# Designing a minibinder for a winged helix-turn-helix regulator

The target is a bacterial winged helix-turn-helix transcriptional regulator, or possibly one domain of it. The site spans mostly helices and loops, mixing nonpolar patches with charged side chains.

Target sequence: MRQVLTIAKAIGDESRARALLALRSGELCLCQIIDLLELSPSTVSKHMDVLQQAGLVERRKEGRWHYFRLANHQAAPVVRRAIKWVLESLQDEPVVIGDAKKLCCVRRKDPRELSVCYKG

Starting minibinder, 71 residues: GNEEDEELEFYLYLVIRIEISFIADSIIKEIGINASEEEIRKDLRKMYPDLSERKFEALLERVLKKIRERR

Backbone model:
Amino acid sequence: MRQVLTIAKAIGDESRARALLALRSGELCLCQIIDLLELSPSTVSKHMDVLQQAGLVERRKEGRWHYFRLANHQAAPVVRRAIKWVLESLQDEPVVIGDAKKLCCVRRKDPRELSVCYKG
Amino acid sequence: GNEEDEELEFYLYLVIRIEISFIADSIIKEIGINASEEEIRKDLRKMYPDLSERKFEALLERVLKKIRERR
């Protein structure tokens, strides 16, 4: 019961759902997610912590850069099903389509030029 | 393995519908519609530097097809 409720709370936010959808095409650094969502660094960092604690995303650190990706095939089945459900259910939302277009520009930016990456 | 094939199929399903067109448009704007396959590969790897070789080649195949269709 607890795991399902934690997952449901994690995906029950528009900004967190957008972050999940953005990760479908590959990993992003924290600064790229901040640039995409146009929220404060602390707000986005908190959102990514919530997604990670729910098991929906995985974090890796390279130097001082934090990278996020969707949980992979080794995640619990309930986590994998939740990710698939959210991505498939929201893929046609206008905001998600707009994010997909912006991601082409966001992915071309050097993470070092995005001034907020290290501390959120 | 079977799980890697499922992951690739899921990636292609989600990416191909919407993002391929935007990726192709972005590449055409950046390096031109008549860019060589090698130039397109280099630009695409810049956008996805950490994508696995298997996913990258699958993405590149779709991007090349989309660009050629617009010529």

Every structure and outcome here is computed, and none has been measured.

Initially, the binder's first helix lies along target Lys84, Leu87 and Glu88, while its second and third helices meet the stretch from target Ile97 to Arg108. Each variant is made from the running best and compared with it.

## 1. F10M/Y48D

What happens when F10M/Y48D replaces two aromatic residues?

Prediction: The variant is expected to bind far more weakly and is dropped. Binder Phe10, in helix 1, rests against target Lys84 and Leu87, and the binder's loop residue Tyr48 against target Ser25 and Arg107. The variant cannot be placed reliably on the target, and losing either ring could be responsible.

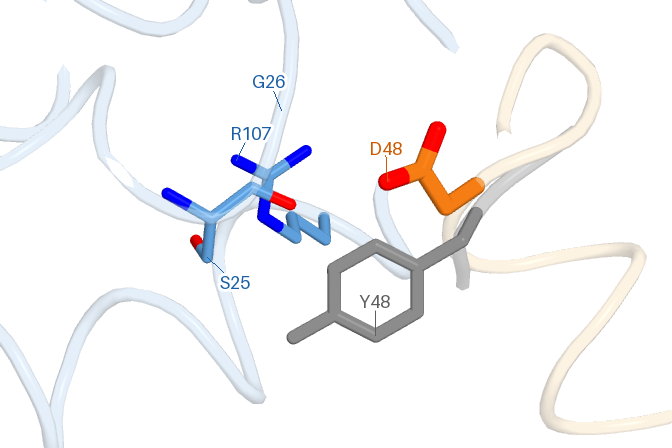
Y48D overlaid on the earlier pose, with the old side chain gray, the new one orange, and target Ser25, Gly26 and Arg107 blue. Only one of the repeated predictions is pictured each time, with dashes for its possible hydrogen bonds; only those that persist from model to model count as bonds in the text.

## 2. I16T/D50N

How do the loop substitutions I16T/D50N fare?

Prediction: The pair is computed to be highly favorable and becomes the running best. Binder Asp50 forms a salt bridge with target Arg60 but sits beside the negative target Glu27. Neutral asparagine gives up the bridge and hydrogen-bonds to that glutamate, plausibly relieving repulsion. Binder Thr16 grazes target Arg24 and Gln91, where isoleucine has no lasting contact, so it may also contribute.

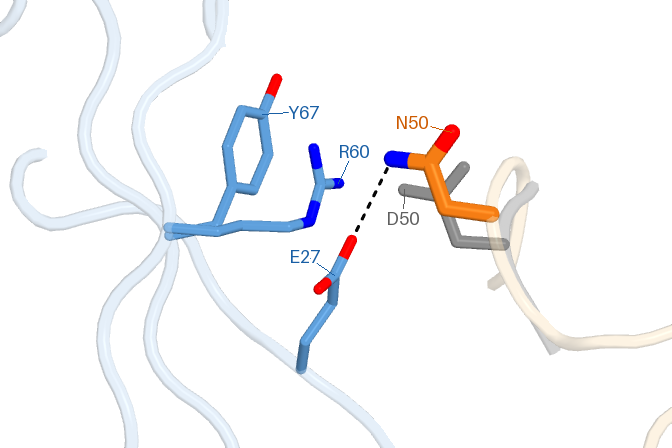
D50N beside target Glu27, Arg60 and Tyr67.

## 3. D25E/I31V

Does the conservative pair D25E/I31V in helix 2 matter?

Prediction: This variant is predicted to bind more tightly and takes over as the running best. Neither position keeps contact with the target before or after, so the interface does not explain the gain.

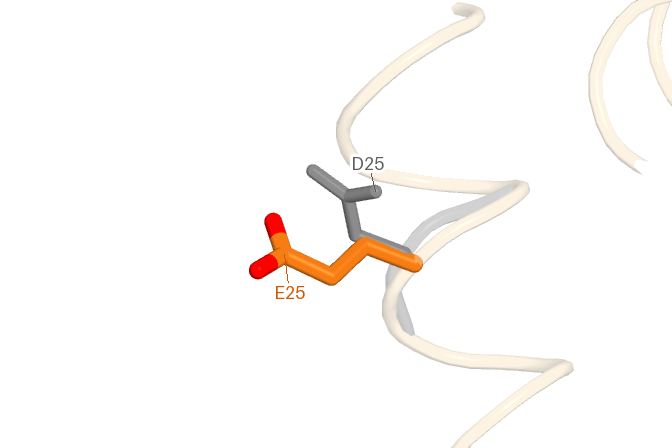
D25E, with no target residue near enough to draw.

## 4. Y13W/I27E

What follows from a larger ring and a new charge in Y13W/I27E?

Prediction: Binding is modelled as far weaker, and the variant is discarded. Binder Tyr13 lies against target Lys84 and Leu87 and hydrogen-bonds to target Glu88, while binder Ile27 only brushes target Arg108. No dependable pose emerges afterward. Tryptophan may fit poorly, or glutamate may disturb the binder's own packing.

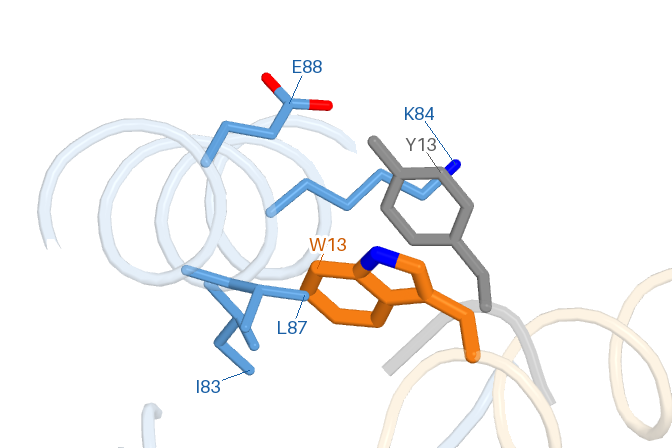
Y13W overlaid on the earlier pose, near target Ile83, Lys84, Leu87 and Glu88.

## 5. E6R/L51R

How does the site receive the arginines of E6R/L51R?

Prediction: They are computed to be highly unfavorable and are not kept. Binder position 6 loses its hydrogen bond to target His73. Binder Arg51 hydrogen-bonds to the backbone of target Ser25, which leucine only skims, but approaches target Arg107, suggesting repulsion. The bond from binder Asn50 to target Glu27 also disappears.

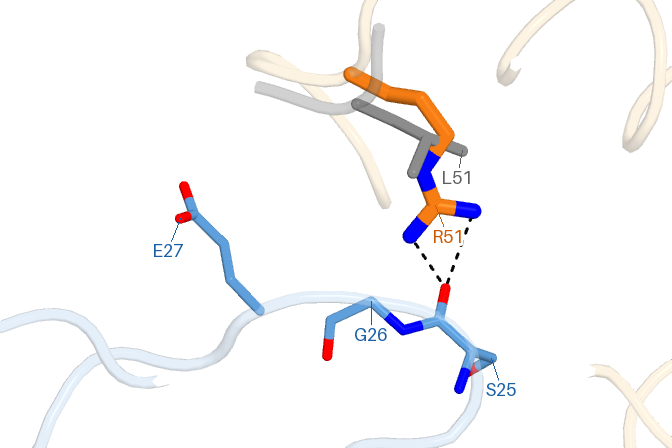
L51R beside target Ser25, Gly26 and Glu27.

## 6. E7D/Y11Q

What does E7D/Y11Q do in helix 1?

Prediction: The variant is predicted to bind far more weakly, so the running best stands. Binder Asp7 has a backbone hydrogen bond to target His73 but lacks glutamate's packing against target Asn72 and His73. Binder Tyr11 leans on target Ser25 and bonds to its backbone, whereas glutamine merely grazes target Arg24. Both smaller residues seem to leave these target loops less covered.

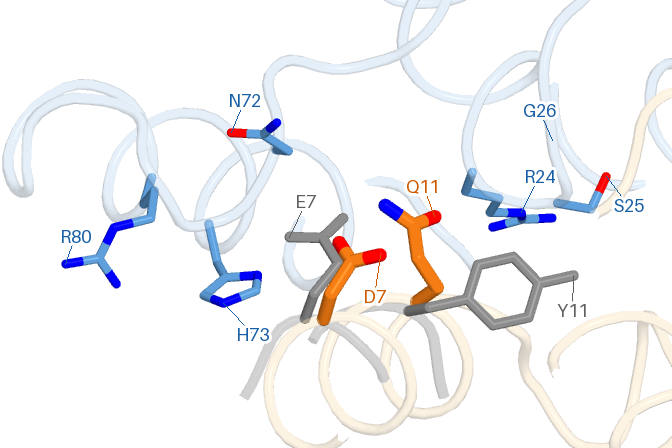
E7D/Y11Q near target Arg24, Ser25, Asn72 and His73.

## 7. L14A/F22D

What comes of introducing alanine and aspartate with L14A/F22D?

Prediction: The change is computed to be strongly unfavorable and is rejected. Binder Leu14 covers target Ile83 and Leu87, while alanine meets target Arg24 instead. Binder Phe22 covers target Ile97, Ala100 and Lys101, while aspartate offers only a salt bridge to the lysine. That bridge apparently cannot repay the lost nonpolar packing.

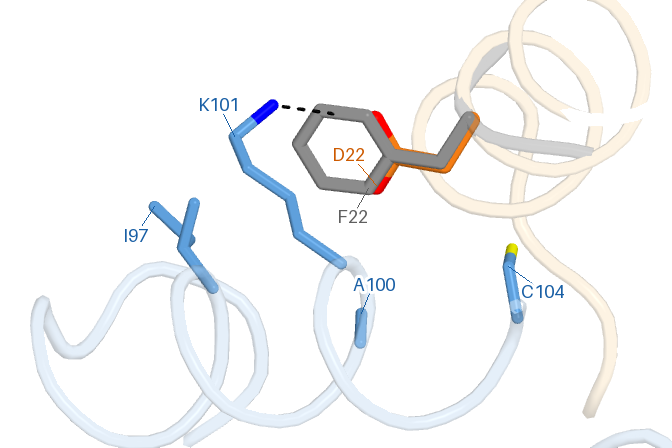
F22D near target Ile97, Ala100, Lys101 and Cys104.

## 8. M47Y/Y48F

How do the neighboring substitutions M47Y/Y48F turn out?

Prediction: Much weaker binding is expected, and neither is retained. Binder Tyr47 keeps methionine's contacts with target Cys104 and Arg108, hydrogen-bonds to the latter and reaches target Arg107. Binder Phe48 loses tyrosine's hydrogen bond to target Ser25 and its contact with target Gly26. The missing hydroxyl or the added bulk next door may outweigh the new contacts.

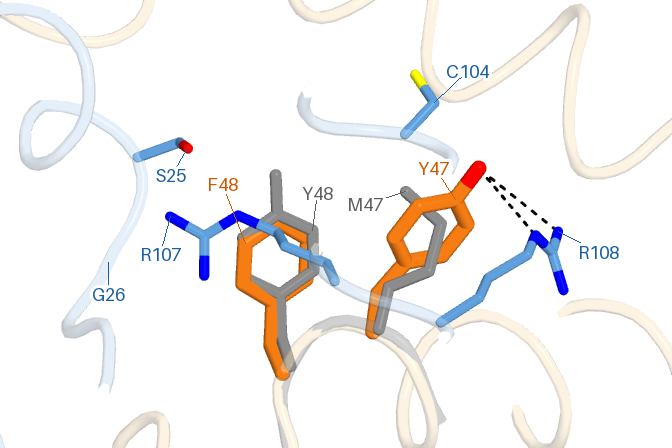
M47Y/Y48F among target Ser25, Gly26, Cys104, Arg107 and Arg108.

## 9. Y13K/I33P

What about Y13K/I33P, with lysine in helix 1 and proline in a loop?

Prediction: Computed binding is about the same, and the running best stays. Binder Lys13 gives up tyrosine's contacts with target Lys84, Leu87 and Glu88, while position 33 remains off the interface. Those contacts seem dispensable, unless proline offsets their loss.

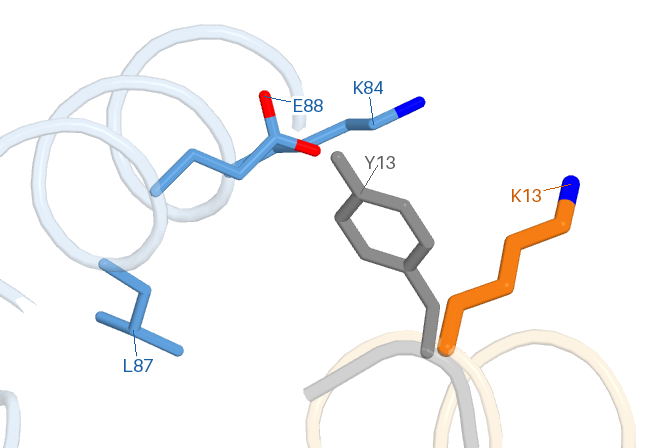
Y13K near target Lys84, Leu87 and Glu88.

## 10. L14F/Y48L

L14F/Y48L adds one ring and removes another, so where does the balance fall?

Prediction: The variant is predicted to bind more weakly and is set aside. Binder Phe14 extends leucine's contacts to target Arg24, Leu70 and Lys84. Binder Leu48 still meets target Arg107 but lets go of target Ser25 and Gly26. Losing this tyrosine is again a plausible cost, though the two substitutions cannot be separated.

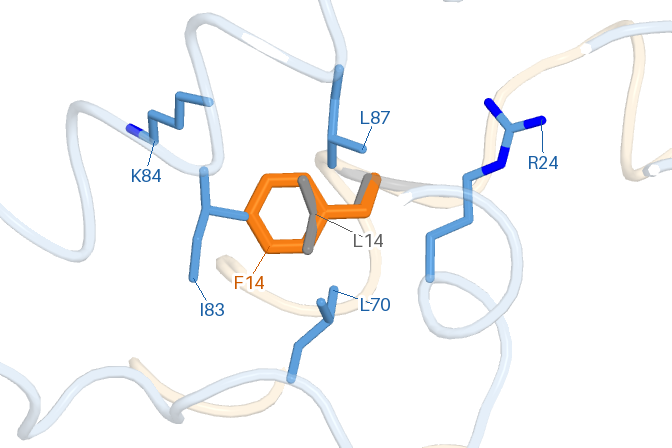
L14F among target Arg24, Leu70, Ile83, Lys84 and Leu87.

## 11. E25D/K55L

What does E25D/K55L bring to helices 2 and 4?

Prediction: The pair is computed to be unfavorable and is dropped. Neither position steadily touches the target, although binder Tyr48 loses contact with target Gly26. Together with variant 3, this suggests a preference for binder Glu25 that direct contacts do not explain.

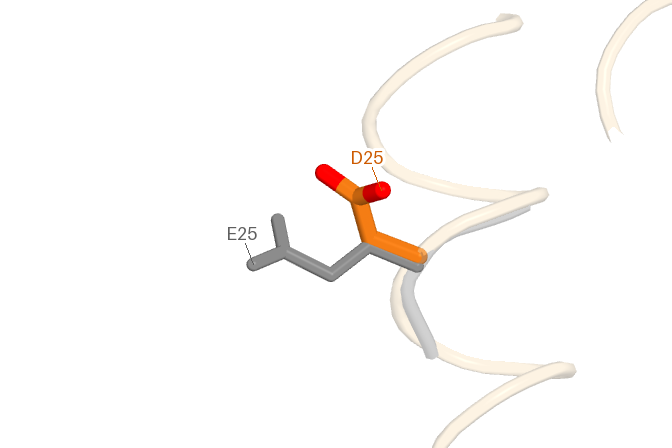
E25D, with no target residue close enough to show.

## 12. F10E/I27Y

How does the design respond to F10E/I27Y?

Prediction: Modelled binding is far weaker, leaving the running best in place. Beforehand, binder Phe10 rests on target Arg80 and Lys84 and binder Ile27 skims target Arg108; afterward, no trustworthy pose is found. Glutamate might seem suited to those basic neighbors, but a ring may better cover their hydrocarbon stems. Replacing the isoleucine could equally be the cause.

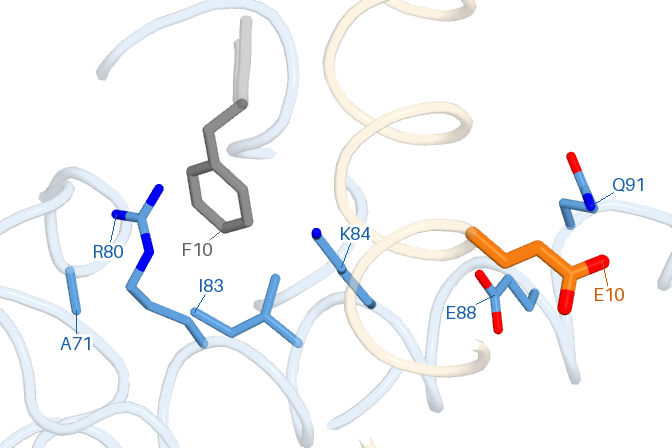
F10E overlaid on the earlier pose, near target Arg80, Ile83, Lys84 and Glu88.

## 13. Y11K/L14F

What if phenylalanine returns alongside a lysine, in Y11K/L14F?

Prediction: This combination is computed to be highly unfavorable and is discarded. Binder Lys11 loses tyrosine's hold on target Ser25 and only brushes target Arg24. Binder Phe14 meets target Leu87 and Glu88, leaving target Ile83. Binder Tyr48 also loses its hydrogen bond to target Ser25, suggesting a looser grip on that loop.

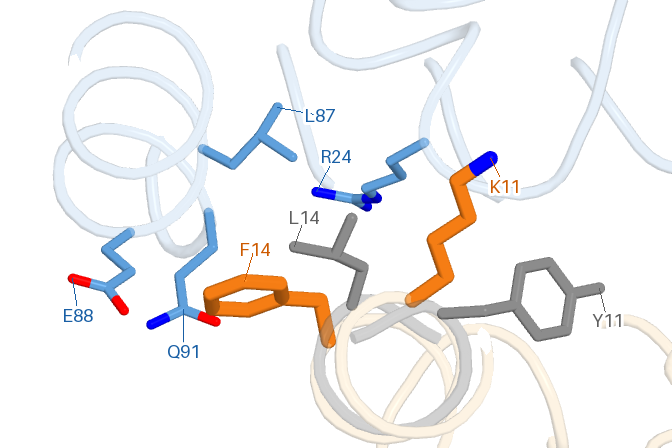
Y11K/L14F with the old binder overlaid on the new pose, near target Arg24, Leu87, Glu88 and Gln91.

## 14. Y11F/S21K

What is the effect of Y11F/S21K?

Prediction: The variant is expected to bind about as tightly and is not adopted. Binder Phe11 loses the hydrogen bond to the backbone of target Ser25 but still lies against that residue. Binder position 21 has no lasting contact either way. Compared with variants 6 and 13, this suggests the ring matters more than its hydroxyl.

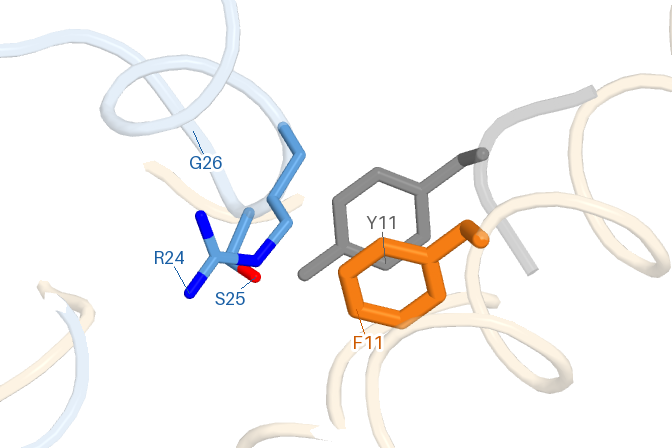
Y11F beside target Arg24, Ser25 and Gly26.

## 15. R17E/S21K

How does rearranging the charges of helix 2 with R17E/S21K play out?

Prediction: Tighter binding is predicted, making this the running best. Neither position holds a steady target contact immediately before or after the change. The pair might stabilize the helix, since glutamate and lysine four residues apart can form a salt bridge.

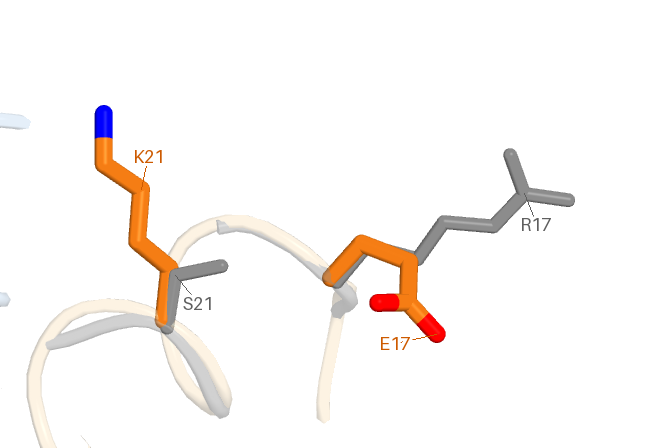
R17E/S21K, with no target residue near enough to draw.

## 16. T16Y/N50Y

What happens when T16Y/N50Y puts tyrosines in two loops?

Prediction: The substitutions are computed to be unfavorable and are not kept. Binder Thr16 touches target Leu87, whereas tyrosine reaches target Arg24, Gln91, Val96 and Ala100, bonding to the glutamine's backbone. Binder Tyr50 lies against target Glu27, Glu62 and Tyr67 but lacks asparagine's hydrogen bond. Binder Glu7 also loses its bond to the backbone of target His73, so the added bulk may shift helix 1.

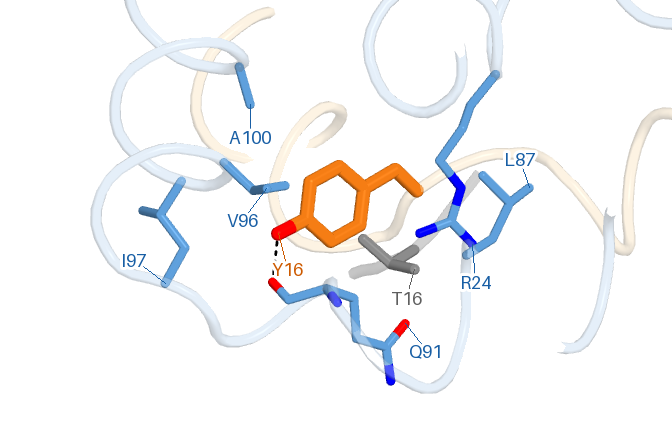
T16Y near target Arg24, Leu87, Gln91, Val96 and Ala100.

## 17. F22L/M47R

How does F22L/M47R fare in helices 2 and 3?

Prediction: The variant is predicted to bind more weakly and is rejected. Binder Leu22 retains target Ala100 and Lys101 but no longer reaches target Ile97. Binder Arg47 trades methionine's packing against target Cys104 for a bond to its backbone, and puts positive charge beside target Arg108. Lost coverage and repulsion are both plausible costs.

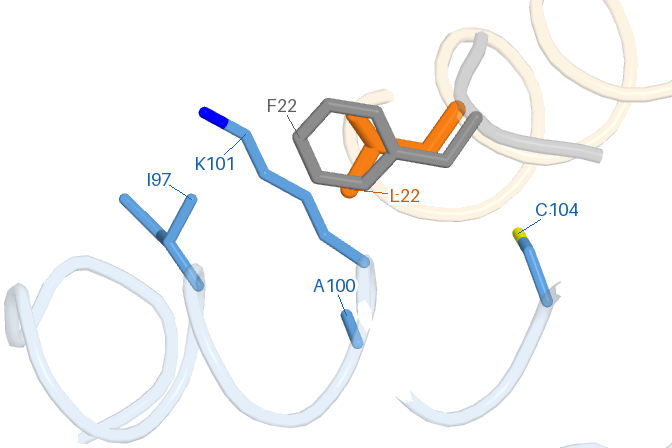
F22L near target Ile97, Ala100, Lys101 and Cys104.

## The resulting design

The overall best is variant 15, which carries I16T/R17E/S21K/D25E/I31V/D50N. It is predicted to bind far more tightly than the start, with a confidently modelled interface.

Final sequence: GNEEDEELEFYLYLVTEIEIKFIAESIIKEVGINASEEEIRKDLRKMYPNLSERKFEALLERVLKKIRERR

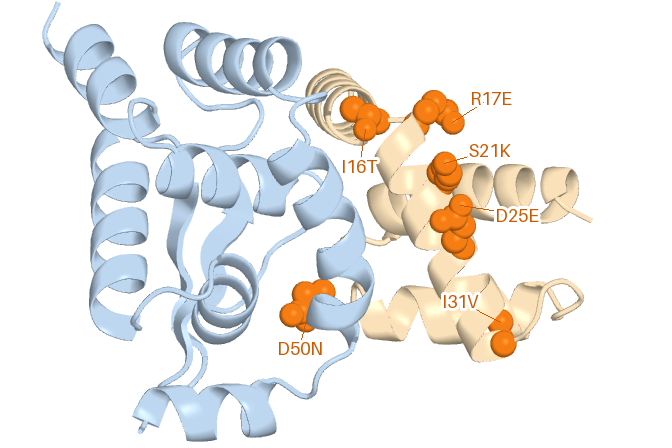
The final complex, with the target pale blue, the binder pale orange and side chains that differ from the start as orange spheres.

## What does this target want?

Because the substitutions come in pairs, preferences at single positions are inferences. In binder helix 1, the predictions favor Phe10 and Leu14 over the surface around target Ile83, a ring at position 11 against target Ser25, and Glu7 reaching target His73. Farther along, they favor binder Phe22 over target Ile97 and Ala100, and uncharged binder Met47 beside target Cys104 and Arg108. In the following binder loop, they favor neutral hydrogen-bonding residues: Tyr48 for target Ser25 and Asn50 for target Glu27.

Away from the interface, the predictions favor binder Glu25 with Val31, and Glu17 with Lys21. They disfavor variants that shrink or charge the nonpolar anchors, replace binder Ile27, or bring positive charge near target Arg107 and Arg108. Larger side chains that add contacts do not reliably improve predicted binding.